# Nanobody design against an XRE family transcriptional regulator

Target, an XRE family transcriptional regulator: MTPFGRSLRELRARRGITLKAMAAELGVSPAYLSALEHGHRGRPNRRFVHRVCQALGIIWDDAEALQRLADLSHPRATVDTAGLSAEATELANRLAEQIHTLPQDTIERMLGELRRHSGDEDMRLPEDSAEDTSAS

Starting nanobody, numbered sequentially rather than by an antibody scheme: QVQLQESGGGLVQAGGSLRLSCAASGSLSRFSRAGWYRQAPGKQRELVAAIMRSGNTEYANSVKGRFTISRDNAANTVYLQMNSLKPEDTAVYYCNVRRLRRLFDRTDYWGQGTQVTVSS

The predicted pose of the binder on its target:
Amino acid sequence: MTPFGRSLRELRARRGITLKAMAAELGVSPAYLSALEHGHRGRPNRRFVHRVCQALGIIWDDAEALQRLADLSHPRATVDTAGLSAEATELANRLAEQIHTLPQDTIERMLGELRRHSGDEDMRLPEDSAEDTSAS
Amino acid sequence: QVQLQESGGGLVQAGGSLRLSCAASGSLSRFSRAGWYRQAPGKQRELVAAIMRSGNTEYANSVKGRFTISRDNAANTVYLQMNSLKPEDTAVYYCNVRRLRRLFDRTDYWGQGTQVTVSS
Repeated sequence: MTPFGRSLRELRARRGITLKAMAAELGVSPAYLSALEHGHRGRPNRRFVHRVCQALGIIWDDAEALQRLADLSHPRATVDTAGLSAEATELANRLAEQIHTLPQDTIERMLGELRRHSGDEDMRLPEDSAEDTSAS
Repeated sequence: QVQLQESGGGLVQAGGSLRLSCAASGSLSRFSRAGWYRQAPGKQRELVAAIMRSGNTEYANSVKGRFTISRDNAANTVYLQMNSLKPEDTAVYYCNVRRLRRLFDRTDYWGQGTQVTVSS
């Protein structure tokens, strides 16, 4: 599953748009769109993300957030640590070795550290429940 | 809570220039969007210019080519350079910043406004 594919599926579902209707609007096959939503396809190109934004009326900083999710949807991310600290090099290599066995809670804690450092927010869609907004 | 302080407004003759500044109390880099809006008497508040976290900018058609938005993240300040001012630009100008916590879940913060008056 990719961040973009998950968000696209949720966006379509919440708006009550069928996969077939969305595929037609985006000018792609239903099979392609299904594969993208389920994470069987890699990062979409910028033109496709633009089409999604146009079709769903997503503009401004929401459109930039969706593009950022697409940019973070490479299933084969590469980390070049040449010229960085020994600790940065070790971190990258341990992550590559261990990521497929890390518990989901551990993955989310690590993501939280990176997001806090960069100032990025969690770009997932909001939860439906007001109770989810009480956690700080 | 984010506090915004506008400055640089005033009275200027048509054809003149002003530079508005908006100092933010928090880190400007945390906001997905910063911008300037204006409101003339009896009219709705309208977007003048916006700058995204990426650096991409948007302008109202009426100000394209005359106004330039920029930001300085180290100074936590957003600027609006206004050139070739016209009497139609007379309005209260409001600074706005937006935090996007999740997709479509945003909070806007507003300044108190600064008056710009362009005399003919």

Nothing was tested at the bench; all structures and effects on binding were computed predictions.

## Mutant 1

Met52→Asn, Asp105→Val and Asp108→Glu left the nanobody a stronger predicted binder, and this mutant became the template. In CDR2, Asn52 traded methionine's packing against target Trp60 for a hydrogen bond to target Glu64. In CDR3, Val105 settled against target Pro126, which aspartate had only grazed, and Glu108 gained a backbone hydrogen bond with target Ala135. Their contributions could not be separated.

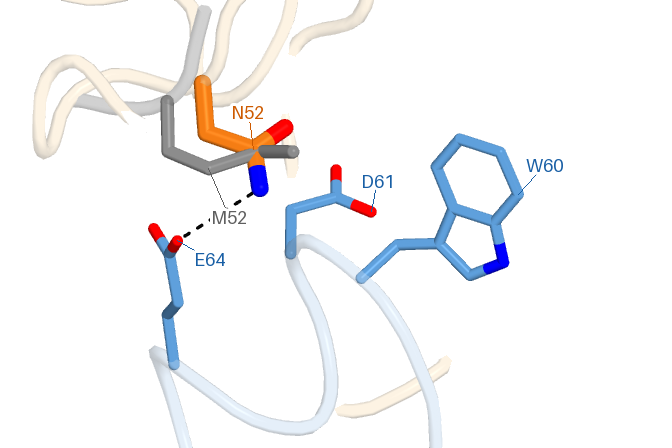
Met52→Asn near target Trp60, Asp61 and Glu64, with the old side chain gray, the new one orange and target residues blue. Here and below, any dashes link polar atoms that lie close in one sampled model; the text goes by what most predictions agree on, which may be fewer bonds.

## Mutant 2

With Asn52→Leu, Arg102→Ile and Val105→Lys, the binder was predicted to hold the target far less firmly, and the template was kept. No reliable complex emerged. Leucine could not supply Asn52's hydrogen bond to target Glu64, and both CDR3 replacements altered residues that had rested on target Pro126.

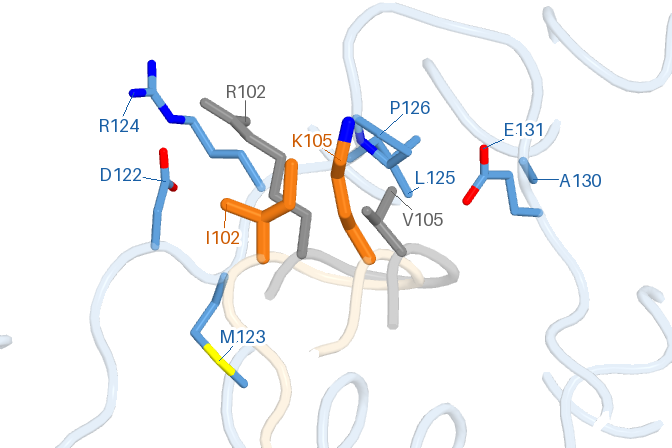
Arg102→Ile and Val105→Lys beside target Asp122 through Pro126.

## Mutant 3

Built from the template, the Asn52→Met, Glu58→Arg and Glu108→Asp mutant was the stronger predicted binder and took its place. The restored Met52 lay against target Trp60, Asp61 and Glu64, while Asp108 made no lasting contact. In CDR2, Arg58 touched target Trp60 as glutamate had, but a cation may better suit an aromatic ring in acidic surroundings.

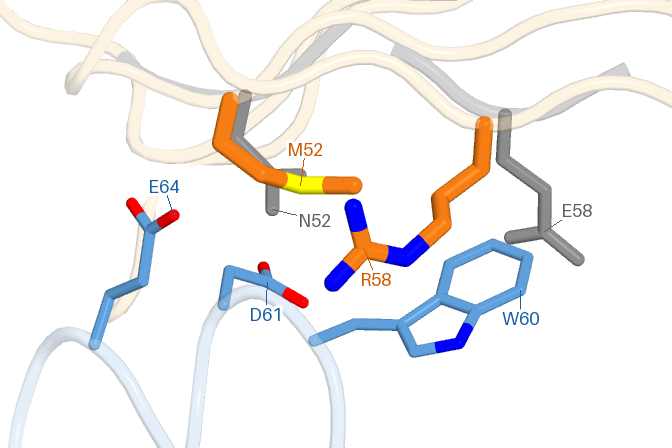
Asn52→Met and Glu58→Arg with target Trp60, Asp61 and Glu64.

## Mutant 4

Arg33→Glu, Leu103→Ile and Asp108→Glu probably made a worse binder, according to the model, and were dropped. In CDR1, Arg33 had leaned on target Trp60 and formed a salt bridge with target Asp61; glutamate lost both and brought like charges together, a plausible cause. Ile103 moved from target Arg124 and Leu125 to the target helix at Asp62, Ala65 and Leu66. Binder position 108 stayed unengaged.

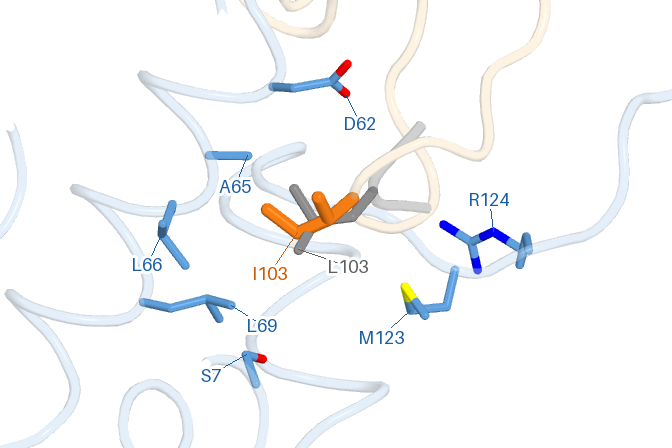
Leu103→Ile among target Asp62, Ala65, Leu66 and Arg124.

## Mutant 5

Met52→Asn and Arg58→Glu appeared to impair modelled binding, so the template stood. Asn52 regained its hydrogen bond to target Glu64 but left target Trp60, as did binder Arg33 and Leu47, although Glu58 still reached the ring. Covering this tryptophan may have been worth more than the hydrogen bond.

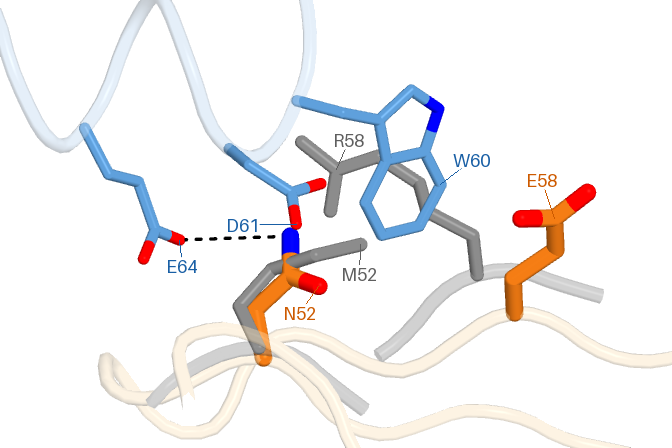
Met52→Asn and Arg58→Glu with target Trp60, Asp61 and Glu64.

## Mutant 6

Leu103→Ile and Phe104→Asn produced a stronger predicted binder, which became the template. The pose shifted: Ile103 left target Arg124 and Leu125, took over phenylalanine's contacts with target Leu11 and Ile58, and reached target Ala65, Leu66 and Leu69, while its backbone hydrogen-bonded to target Arg14. Asn104 hydrogen-bonded to target Arg15 and Asp62, and binder Arg101 now paired with the backbone of target Arg124. Removing the ring plausibly let isoleucine enter this hydrophobic patch.

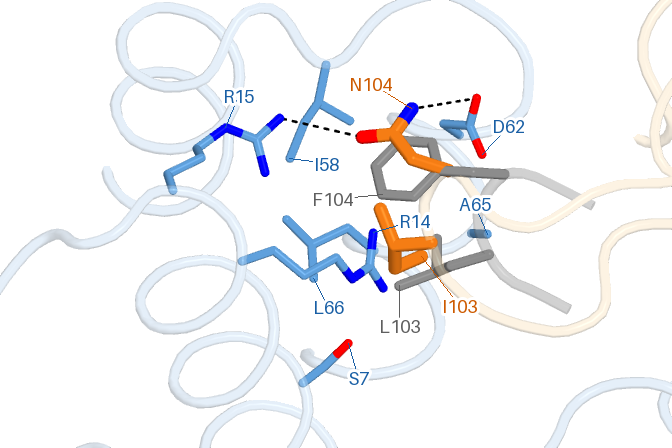
Leu103→Ile and Phe104→Asn among target Arg14, Arg15, Ile58, Asp62, Ala65 and Leu66.

## Mutant 7

With Arg53→Asn, Arg98→Lys and Arg101→Gly, the computed hold on the target was much weaker. The mutant had no dependable pose and was discarded. Arg53 had only brushed the target, whereas Arg98 had formed a salt bridge with target Asp61. Lysine may have reproduced that geometry poorly, and flexible Gly101 may have loosened the backbone pairing with target Arg124.

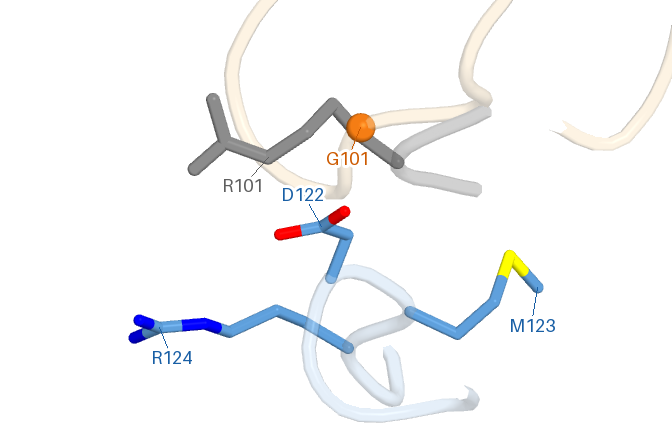
Arg101→Gly, overlaid on the template's pose, beside target Asp122, Met123 and Arg124.

## Mutant 8

The Asn56→Asp, Arg98→Gln and Arg99→Met mutant was predicted to be far weaker than the template, which remained. It could not be placed with confidence. Asp56 put a negative charge where asparagine had hydrogen-bonded to target Glu64, and the CDR3 replacements removed salt bridges to target Asp61 and Asp122. The combined charge shift probably suited this acidic surface badly.

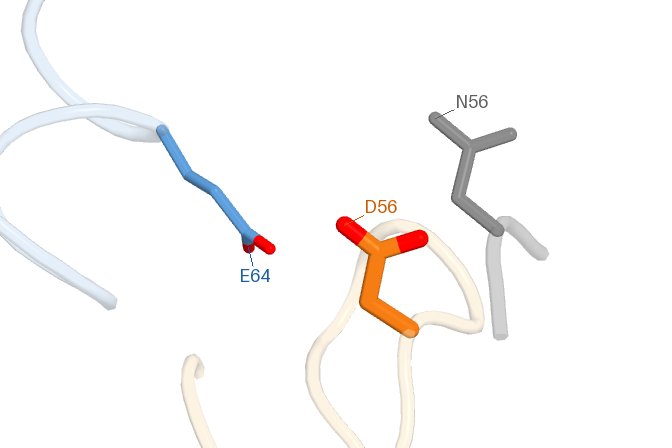
Asn56→Asp next to target Glu64.

## Mutant 9

Arg58→Lys and Leu100→Phe gave what was expected to be a much worse binder and were not kept. Arg58 had rested on target Trp60, and Leu100 on target Asp62 and Met123. Lysine lacks arginine's flat stacking group and phenylalanine needs more room than leucine, but without a trustworthy pose either explanation was conjecture.

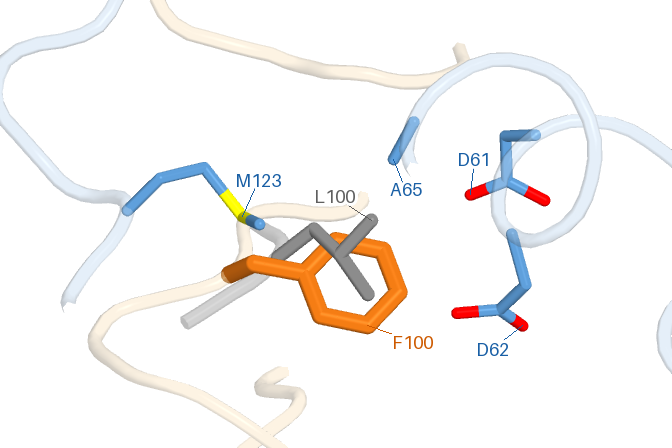
Leu100→Phe, overlaid on the template's pose, near target Asp61, Asp62, Ala65 and Met123.

## Mutant 10

Arg58→Glu, Ile103→Leu and Asn104→Phe appeared to impair predicted binding severely, leaving the template unchanged. The pose shifted as Phe104 reclaimed target Leu11 and Ile58 and Leu103 withdrew from the hydrophobic patch to target Asp62, Arg124 and Leu125. Glu58 still touched target Trp60, but binder Arg30 and Arg33 lost salt bridges to target Glu121 and Asp61. The result agreed with mutants 5 and 6.

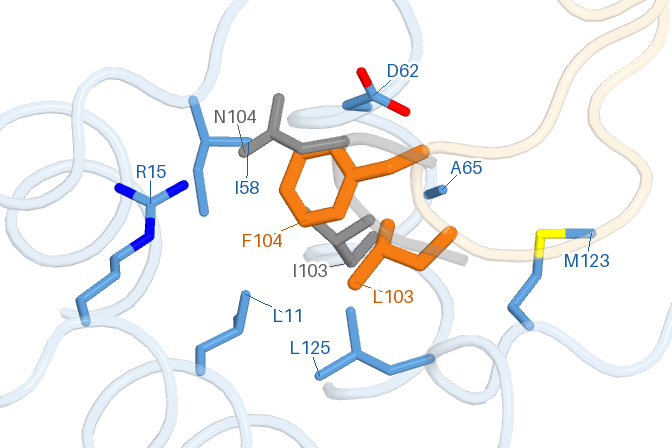
Ile103→Leu and Asn104→Phe among target Leu11, Ile58, Asp62 and Leu125.

## Mutant 11

Val105→Ile left the nanobody an about equally good binder in the model, so the template kept valine. The longer side chain lay against target Arg14, which valine had scarcely reached, but this contact alone apparently added little.

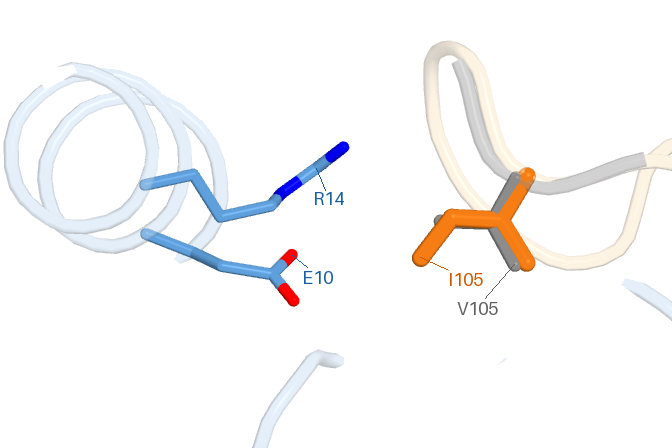
Val105→Ile beside target Glu10 and Arg14.

## Mutant 12

With Arg53→Tyr and Arg106→Asn, the binder was modelled to hold far less firmly and found no convincing pose; neither was adopted. Arg53 had skimmed target Glu64, Gly119 and Asp120, and Arg106 had formed a salt bridge with target Asp62. A bulky ring in CDR2 or the loss of two positive charges at once may have mattered, but the contacts did not settle the cause.

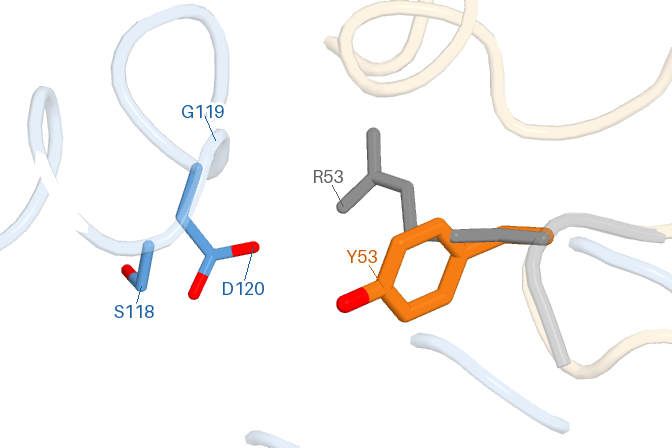
Arg53→Tyr, overlaid on the template's pose, near target Ser118, Gly119 and Asp120.

## Mutant 13

The Ser54→His, Leu100→Ile and Arg102→Gly mutant was a far weaker predicted binder than the template and was set aside. Its placement was uncertain. Ser54 had hydrogen-bonded to target Glu64, Leu100 had contacted target Asp62 and Met123, and Arg102 had formed a salt bridge with target Glu10. Histidine's bulk, isoleucine's branching or glycine's lack of a side chain could each have contributed.

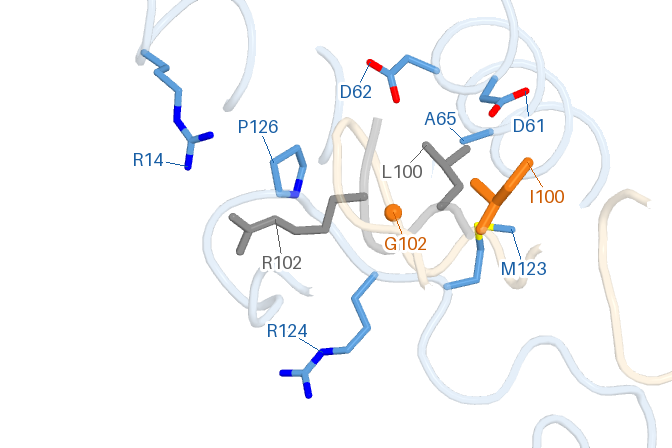
Arg102→Gly and Leu100→Ile near target Arg14, Asp62, Met123 and Pro126.

## Mutant 14

Arg99→Ile and Val105→Ile probably made a better binder, by prediction, and both entered the template. Ile99 exchanged a salt bridge with target Asp122 for packing against it, and Ile105 again met target Arg14. Elsewhere, binder Arg53 hydrogen-bonded to the backbone of target Ser118, and Ile103 reached target Met123. Since Val105→Ile alone had been neutral, the gain likely came from Ile99 or the combination.

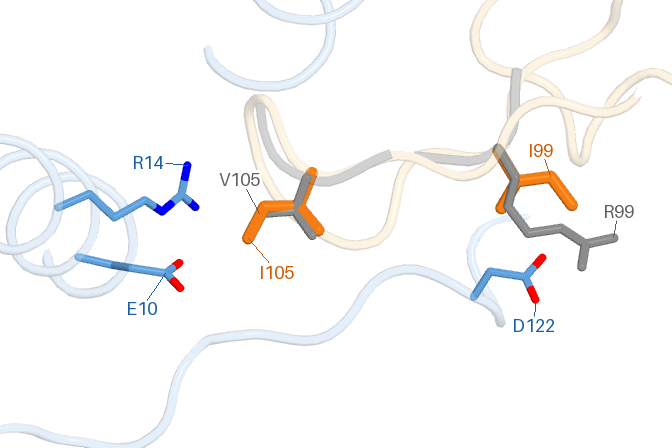
Arg99→Ile and Val105→Ile with target Glu10, Arg14 and Asp122.

## Mutant 15

Arg98→Tyr and Ile103→Trp appeared to weaken computed binding greatly, with no well-defined complex, and the template was retained. Tyrosine could not replace Arg98's salt bridge to target Asp61, and tryptophan was perhaps too large for isoleucine's place among target Leu11, Ile58 and Leu69.

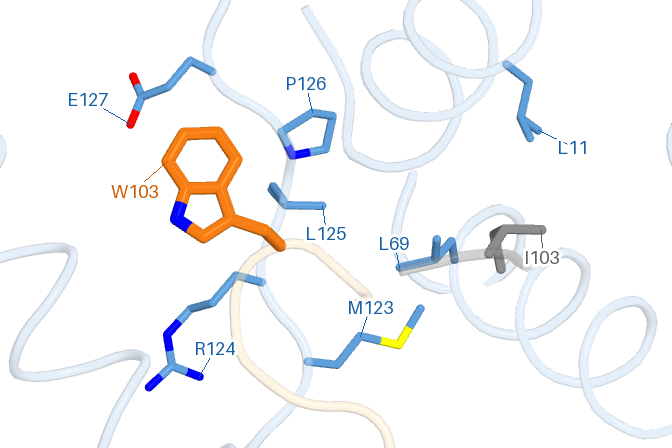
Ile103→Trp, overlaid on the template's pose, near target Leu11, Leu69 and Met123 through Glu127.

## Mutant 16

Arg106→Gly left the nanobody a stronger predicted binder and was carried forward. Glycine made no stable contact, but binder Arg98 took over the salt bridge to target Asp62. Asn104 also closed against that aspartate and Leu100 against target Met123. Binder Arg53 lost its bonds to target Ser118 and Asp120, along with an unfavorable approach to target Arg68. Removing a long side chain may have let CDR3 settle more comfortably.

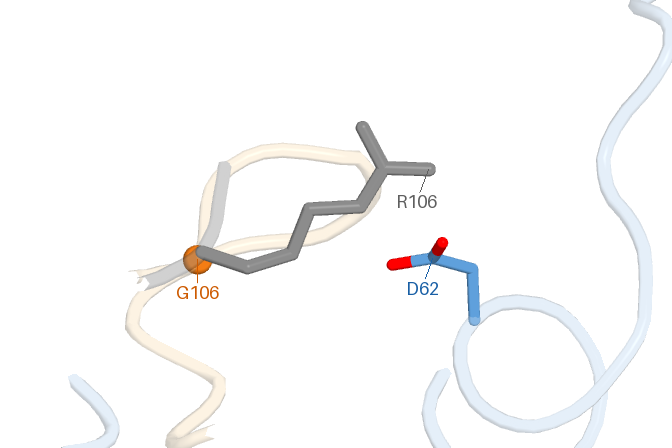
Arg106→Gly beside target Asp62.

## Mutant 17

With Ile103→Phe and Asn104→Lys, the binder was expected to hold the target much less firmly, so the template stayed. No credible pose was found. Phenylalanine may have overfilled the hydrophobic patch that held isoleucine. Lysine, replacing a compact residue seated against target Asp62, may have been too long or been repelled by target Arg14 and Arg15.

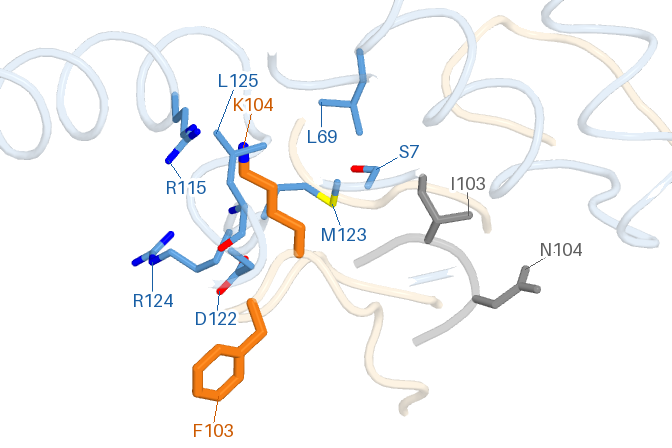
Ile103→Phe and Asn104→Lys, overlaid on the template's pose, near target Ser7, Leu69, Arg115 and Asp122 through Leu125.

## Final design

Mutant 16 was the best overall, predicted to bind far better than the start. It carried Glu58→Arg, Arg99→Ile, Leu103→Ile, Phe104→Asn, Asp105→Ile and Arg106→Gly.

Final sequence: QVQLQESGGGLVQAGGSLRLSCAASGSLSRFSRAGWYRQAPGKQRELVAAIMRSGNTRYANSVKGRFTISRDNAANTVYLQMNSLKPEDTAVYYCNVRILRRINIGTDYWGQGTQVTVSS

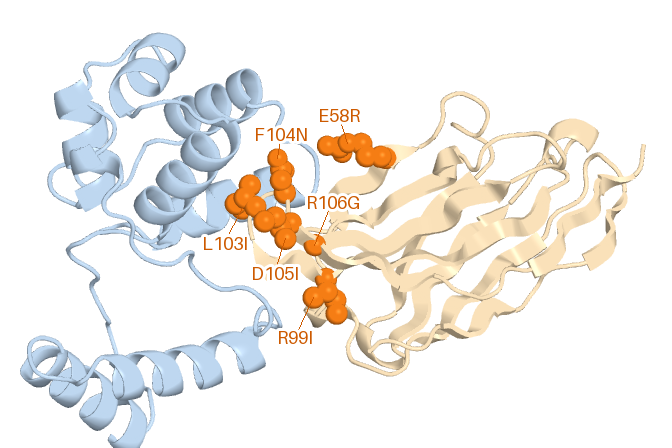
The final complex, with the target pale blue, the binder pale orange and side chains that differ from the start as orange spheres.

## What the target wants from a binder

The predictions favored covering target Trp60 with binder Arg33, Leu47, Met52 and Arg58, and giving the nearby acids partners: binder Arg33 and Arg98 for target Asp61, Arg98 also for target Asp62, and the small neutral donors Ser54 and Asn56 for target Glu64.

In CDR3, they favored isoleucine at 103 in the patch formed by target Leu11, Ile58, Ala65, Leu66 and Leu69, paired with a compact polar asparagine at 104. Aliphatic side chains at binder positions 99 and 100 suited the target loop at Asp122 and Met123, and glycine suited position 106, so not every salt bridge was worth keeping.

The predictions disfavored mutants with acids at binder positions 33, 56 or 58, aromatic rings at 53, 100 or 103, or replacements of Arg98 or Arg102. Each of these came with other replacements, so the individual warnings remain inferences.